Biochemist: The target is YigI, a medium/long-chain acyl-CoA thioesterase from Pseudomonadota: MSVFEPRDPDWEARVRASFGRQPFMEHLGARIVHLAPGEVDLAMAHQPALTQQHGFFHAGSTASIADSAAGYAALSLYPPGTGVLTTEYKINLLNPARGDQLVARGRVIKPGRTLTICRADVFGLDDARETHVATALFSMICLEGMAD

The starting design is a 94-residue minibinder: HSLAELSEEAKKIRAIFIALAEKFAKKHADDPEKKAAYEEAIESLKSLEGPALMIALEESYVVFVYFDGPLDEDIDDLIDDFAGKFTKEVFLNQ

A model of the two together, with the target as the first chain:
């Protein structure tokens, strides 16, 4: 059970609907594999279109699922009728992005009425191996009157 | 709120954040990663102005939260309110 209380009783359906409408998540082949208040894990299978010239996941694709995981983690706590905007993030790439898939684990670390601070950690999975590919910190802003 | 009013508000928050970052850098003198992060925050806060300072305030808050947890409630509320105004003026209404 998450330590956070969502401010929208329909938070789960709202997050799933917003994720399902995002063409970029479909392009990445991303899917939700964990969802709780303030917590979102996204998985993305390896495909050539998402790779850099050596066959690893491109850093941009890694950052993209990290951002979406963190953003939906924040959105899960927001009141109805609002949206989420990423205003800034820093990502540290720790190891080559290899694996049959990447999993981004987005977590709220400080909720707020307007400013939410999130962390995302990205892991490459390959059989029984898990590689910590990236860690990132995000500033998210809750936008009134701009529903996701 | 105008950018000029936000700039003056940012300068007030800057003084608070520099003092906190100096305190936390001393607290973490034996942790090179944390110490360096706070020293970088202090350098940014002292050297930047205008919108760059406003961004540096938000970045410093991320460092505080990540390494030392929430600040005092009044300080957390101050930066929360400021970030909302800043985003509206700089990212959405400009």
């Amino acid at each position: 059970m998450s330590v956070f209380e969502p401010r929208d009783p329909d938070w789960e359906a709202r997050v799933r609907a917003s994720f399902g409408r995002q063409p970029f998540m479909e392009h990445l082949g991303a899917r939700i594999v964990h969802l709780a208040p303030g917590e979102v894990d996204l998985a993305m299978a390896h495909q050539p279109a998402l790779t850099q010239q050596h066959g690893f996941f491109h850093a941009g694709s890694t950052a993209s699922i990290a951002d979406s995981a963190a953003g939906y983690a924040a959105l899960s706590l927001y009141p109805p009728g609002t949206g989420v905007l990423t205003t800034e993030y820093k990502i540290n790439l720790l190891n080559p992005a290899r694996g049959d898939q990447l999993v981004a684990r987005g977590r709220v670390i400080k909720p707020g009425r307007t400013l939410t601070i999130c962390r995302a950690d990205v892991f490459g999975l390959d059989d029984a191996r898990e590689t910590h590919v990236a860690t990132a910190l995000f500033s998210m802003i809750c936008l009134e009157g701009m529903a996701d | 709120h105008s950018l000029a009013e936000l700039s003056e508000e940012a300068k007030k928050i800057r003084a608070i954040f520099i003092a906190l970052a100096e305190k936390f850098a001393k607290k973490h003198a034996d942790d090179p990663e944390k110490k360096a992060a706070y020293e970088e925050a202090i350098e940014s806060l002292k050297s930047l102005e205008g919108p760059a300072l406003m961004i540096a305030l938000e970045e410093s808050y991320v460092v505080f939260v990540y390494f030392d947890g929430p600040l005092d409630e009044d300080i957390d509320d101050l930066i929360d309110d400021f970030a909302g105004k800043f985003t509206k003026e700089v990212f959405l209404n400009q």

How does it sit?

Structural biologist: Its third and fourth helices lie across the target's strands. Helix 3 covers the target's hydrophobic L115, I117 and L137, while helix 4 reaches the loop carrying R113 and T114. All structures and binding effects here are computed, and would take experiments to confirm.

Biochemist: On binder helix 3, E58 hydrogen-bonds to target T87 and S139, rests on L115 and lies near E88. Does E58F weaken or strengthen the association?

Structural biologist: It strengthens it greatly, in the prediction. F58 keeps the L115 contact without the hydrogen bonds, and binder I55, I79 and A83 gain contacts. An uncharged ring probably suits a spot between greasy L115 and acidic E88 better than a carboxylate does. This candidate becomes the reference, the design that further mutations build on and are judged against.

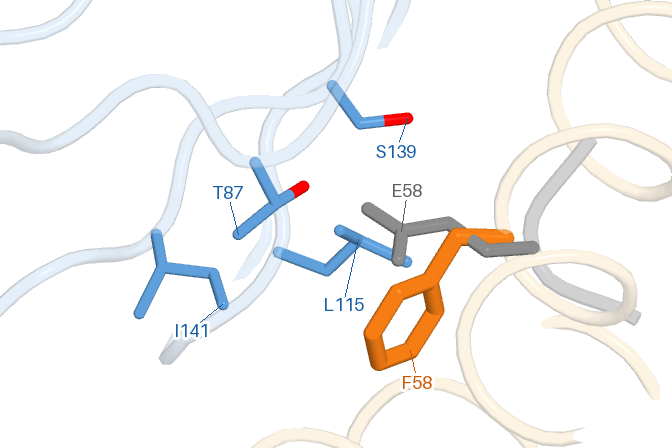
E58F with the old side chain in gray, the new in orange, and target T87, L115, S139 and I141 in blue. These views use one predicted model apiece and draw its polar contacts as dashes; the text counts only contacts that most of the models share.

Biochemist: Binder Y61 lies on target L115 and I117, and D76, on helix 4, forms a salt bridge with target K110. How do Y61N and D76N together affect the favourability of binding?

Structural biologist: Predicted favourability falls steeply. N76 hydrogen-bonds to K110, but N61 hardly reaches its hydrophobic partners. Losing the ring's coverage is a likely cause, though the pair doesn't isolate it.

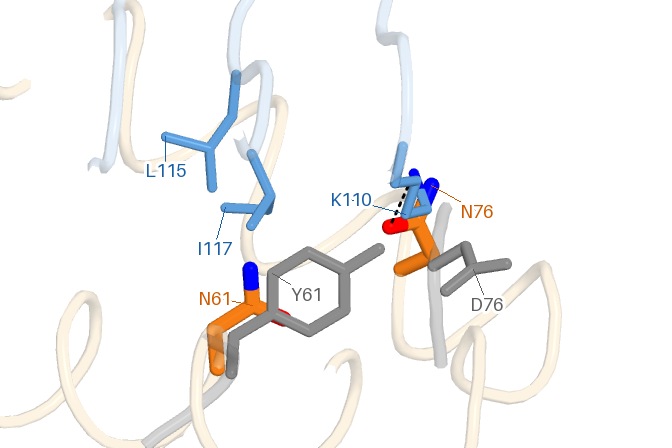
Y61N and D76N beside target K110, L115 and I117.

Biochemist: On helix 4, I79 touches target L115 and A83 touches target T114. Does I79V with A83R leave binding unchanged?

Structural biologist: No, predicted binding drops sharply, and no reliable bound arrangement emerges. Arginine may be too bulky there, and valine may also cover less of L115.

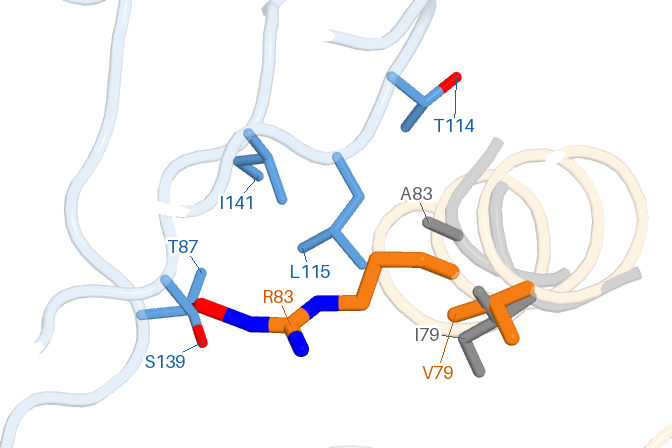
I79V and A83R near target T114, L115 and I141.

Biochemist: True or false: D76A, removing the binder carboxylate that pairs with target K110, would outperform the reference.

Structural biologist: False, they are predicted to roughly tie, so D76 stays. A76 only grazes K110, but binder E73 forms a salt bridge with that lysine, which may compensate.

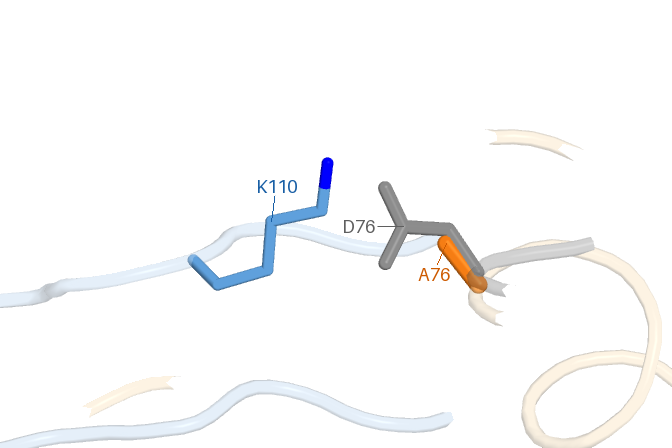
D76A beside target K110.

Biochemist: Binder D80 hydrogen-bonds to the backbone of target R113, T114 and L115, while Y61 covers target L115 and I117. Does Y61R with D80M weaken or strengthen the association?

Structural biologist: It weakens the modelled association severely, leaving the binder's placement uncertain. Methionine cannot reproduce those hydrogen bonds, and arginine brings charge to a hydrophobic patch. Either could be responsible.

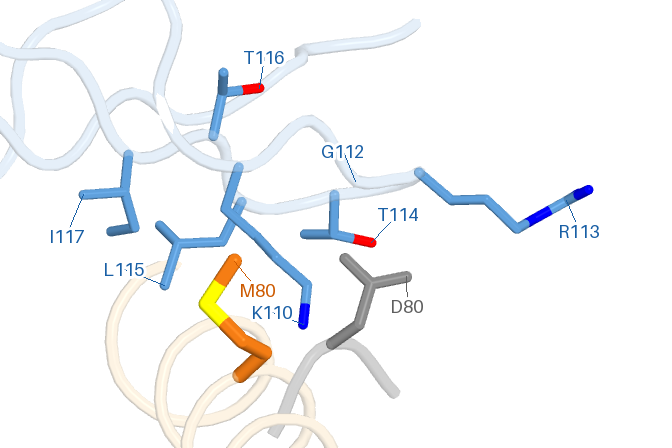
D80M beside target G112, R113, T114 and L115.

Biochemist: Binder E59 sits against target E88, while F86 on helix 4 has no steady target contact. How does the favourability of binding respond to E59S with F86Y?

Structural biologist: It goes up in the prediction, and this candidate becomes the reference. S59 still touches E88, and Y86 brushes target T87. Relief of repulsion between like charges is plausible, but neither mutation can be credited alone.

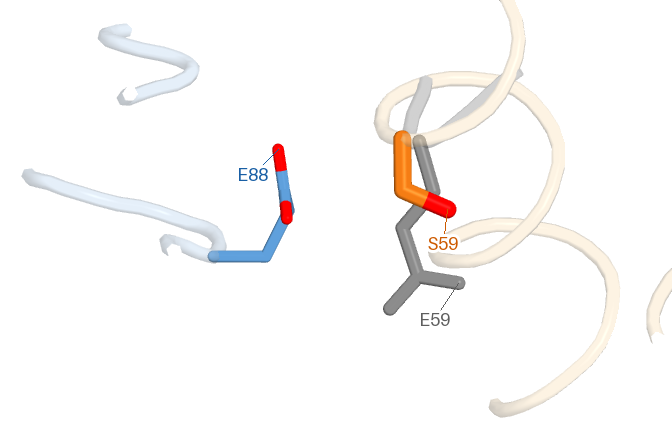
E59S beside target E88.

Biochemist: Given how lightly binder Y86 meets target T87, does Y86N leave binding unchanged?

Structural biologist: No, computed binding falls a long way, with no dependable complex. That faint contact doesn't explain it. The ring may support the binder's own fold, or asparagine may destabilize the helix.

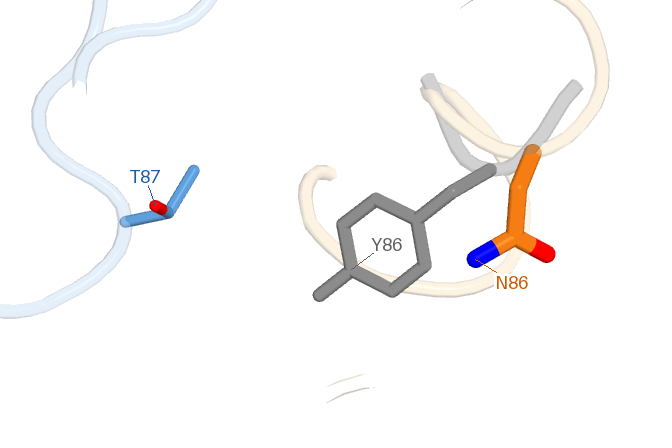
Y86N near target T87.

Biochemist: Binder F58 rests on target L115, and V65 on target K110. True or false: F58Q with V65L would beat the reference.

Structural biologist: False, it is expected to bind far worse, and it finds no convincing position. Putting a polar amide in place of the ring probably costs hydrophobic contact, although the larger leucine could contribute.

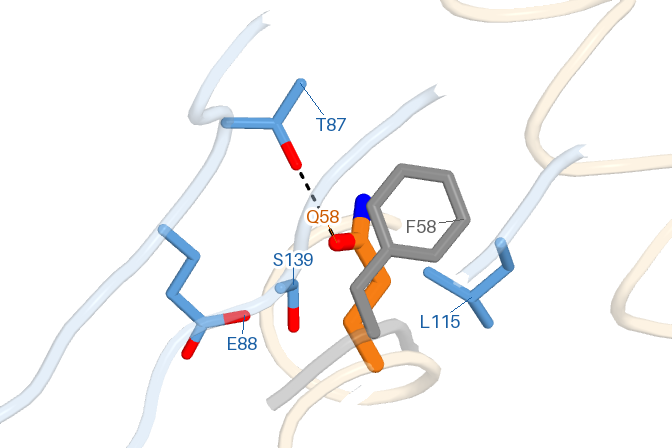
F58Q among target T87, E88, L115 and S139.

Biochemist: F58Y adds a hydroxyl to that same ring on target L115. Does it weaken or strengthen the association?

Structural biologist: It weakens the predicted association. Y58 touches target L115 and I141, while binder F91 loses its contact with I141. The hydroxyl may be costly to bury, or may displace F91.

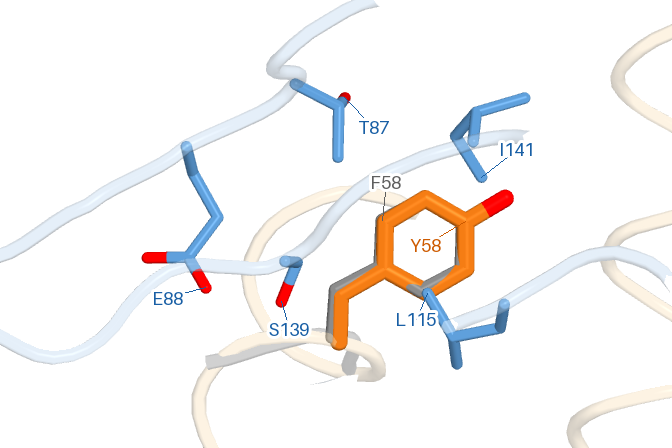
F58Y among target T87, E88, L115, S139 and I141.

Biochemist: V62, on helix 3, nestles against target I117 and L137. What does V62A do to the favourability of binding?

Structural biologist: It raises it, by the computation, and A62 joins the reference. Alanine keeps both contacts, binder Y61 reaches target K110, V65 meets target I117, and E40 on helix 2 forms a salt bridge with target K90. A smaller side chain may let the helix settle closer.

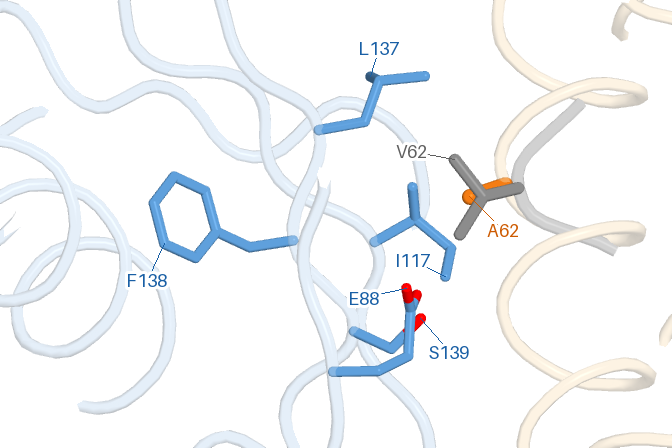
V62A facing target I117, L137 and S139.

Biochemist: Binder F58 now touches target T87 and L115, with A62 on target I117 and L137. Does F58R with A62Y leave binding unchanged?

Structural biologist: No, predicted binding is much poorer, with no trustworthy docking. Tyrosine may overfill a tight space, and arginine is probably a poor partner for L115, but their effects can't be separated.

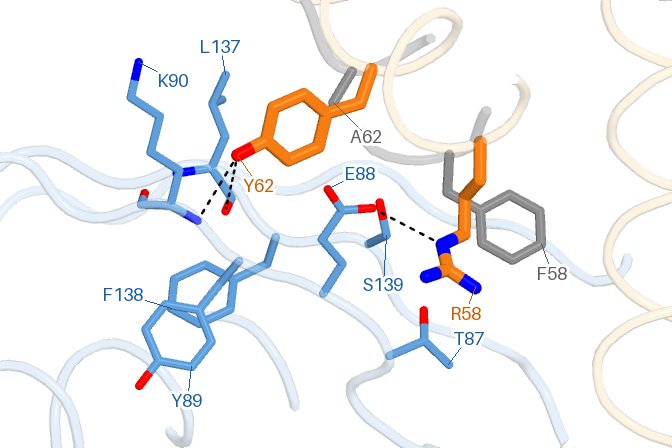
F58R and A62Y near target T87, E88, L137 and S139.

Biochemist: V63, also on helix 3, only skims target L137. True or false: V63G would outperform the reference.

Structural biologist: False, predicted binding is about level, so V63 stays. G63 still skims L137, and binder I55 gains a contact while Y61, V65 and Y66 lose some. This side chain seems peripheral to the interface.

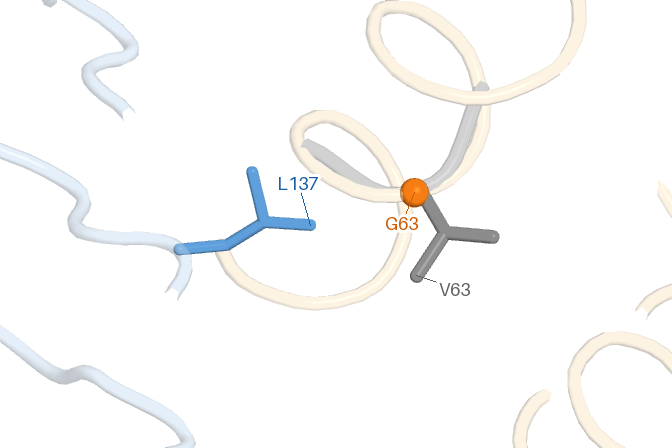
V63G near target L137.

Biochemist: The binder's own T87, on helix 4, touches target I141, and F58 lies on the target's T87 and L115. Do binder mutations F58L and T87Y weaken or strengthen the association?

Structural biologist: They weaken it in the model. L58 retains only L115, while Y87 spreads over target L85, I141 and L143. Binder D76 also loses its salt bridge. The tyrosine's wider reach may not offset the lost ring at 58, or may itself unsettle helix 4.

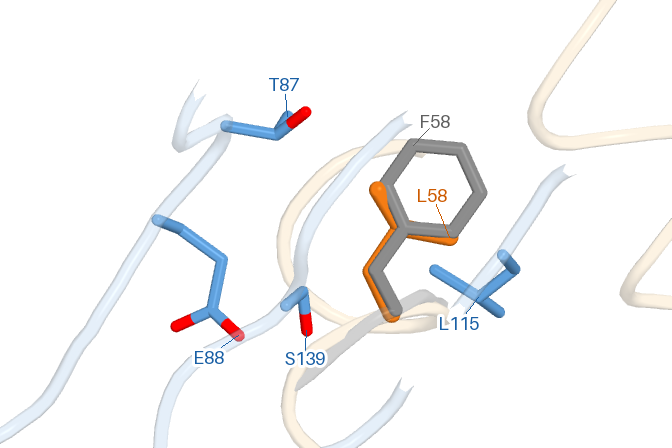
F58L among target T87, E88, L115 and S139.

Biochemist: Y66, on helix 3, lies against target I109, R119 and L137 and hydrogen-bonds to R119. How is the favourability of binding affected by Y66L?

Structural biologist: It is essentially unaffected in the prediction, so Y66 stays. L66 loses R119 but keeps I109 and L137, suggesting that hydrophobic contact is enough here.

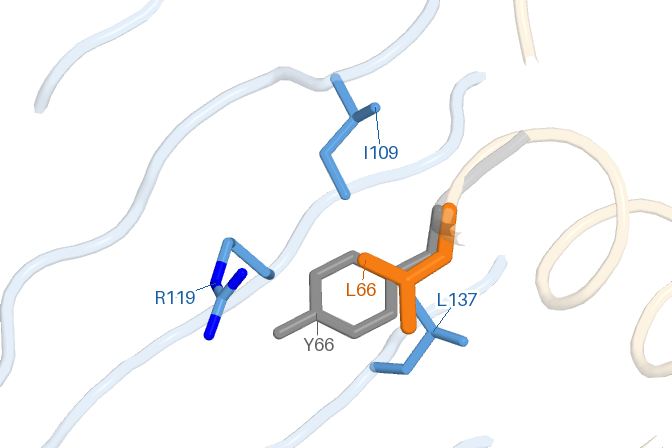
Y66L beside target I109, R119 and L137.

Biochemist: Binder A83 sits against target T114. Does A83L leave binding unchanged?

Structural biologist: No, expected binding drops heavily, and the binder cannot be placed with confidence. Helix 4 probably passes too close to the target for a large side chain, which also fits the candidate carrying A83R.

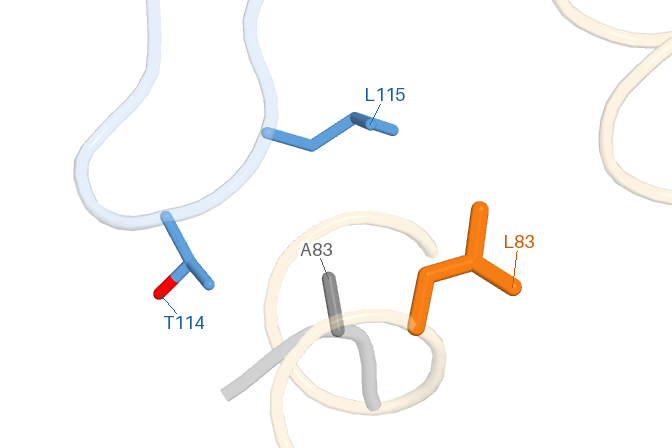
A83L beside target T114 and L115.

Biochemist: Which design comes out best overall?

Structural biologist: The one carrying E58F, E59S, V62A and F86Y. It is predicted to bind far better than the start, with a confidently modelled interface: HSLAELSEEAKKIRAIFIALAEKFAKKHADDPEKKAAYEEAIESLKSLEGPALMIALFSSYAVFVYFDGPLDEDIDDLIDDFAGKYTKEVFLNQ

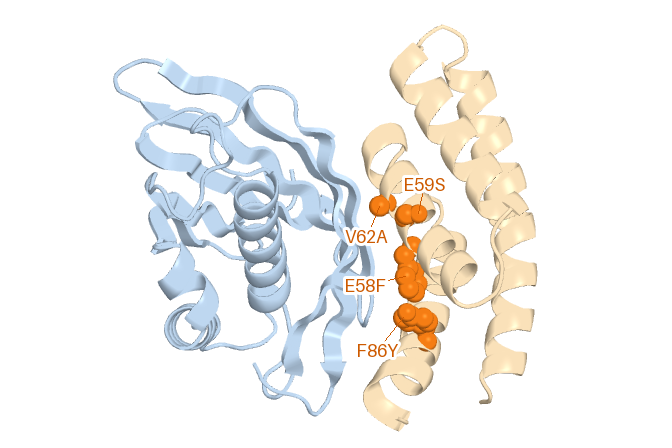
The whole final complex, with the target pale blue, the binder pale orange and the side chains that differ from the start as orange spheres.

Biochemist: So what does this target want from a binder?

Structural biologist: The predictions favour a close-fitting hydrophobic face over target L115, I117 and L137. On binder helix 3, that means phenylalanine at 58, where even tyrosine does worse, a small alanine at 62, and tyrosine or leucine at 66. A ring at 61 and a neutral residue at 59 also look preferable, though both readings rest on paired mutations.

On helix 4, they favour alanine at 83 and an aromatic residue at 86, despite its slight target contact. Binder D80 appears worth keeping for its hydrogen bonds to the target backbone, although it is never changed alone. I79 and F91 extend the hydrophobic face, while binder positions 63 and 76 tolerate smaller residues.

The predictions argue against acidic side chains near target E88, polar replacements for the binder's rings at 58, 61 and 86, and bulk at 83 and probably 62, where the helices seem to lie closest to the target.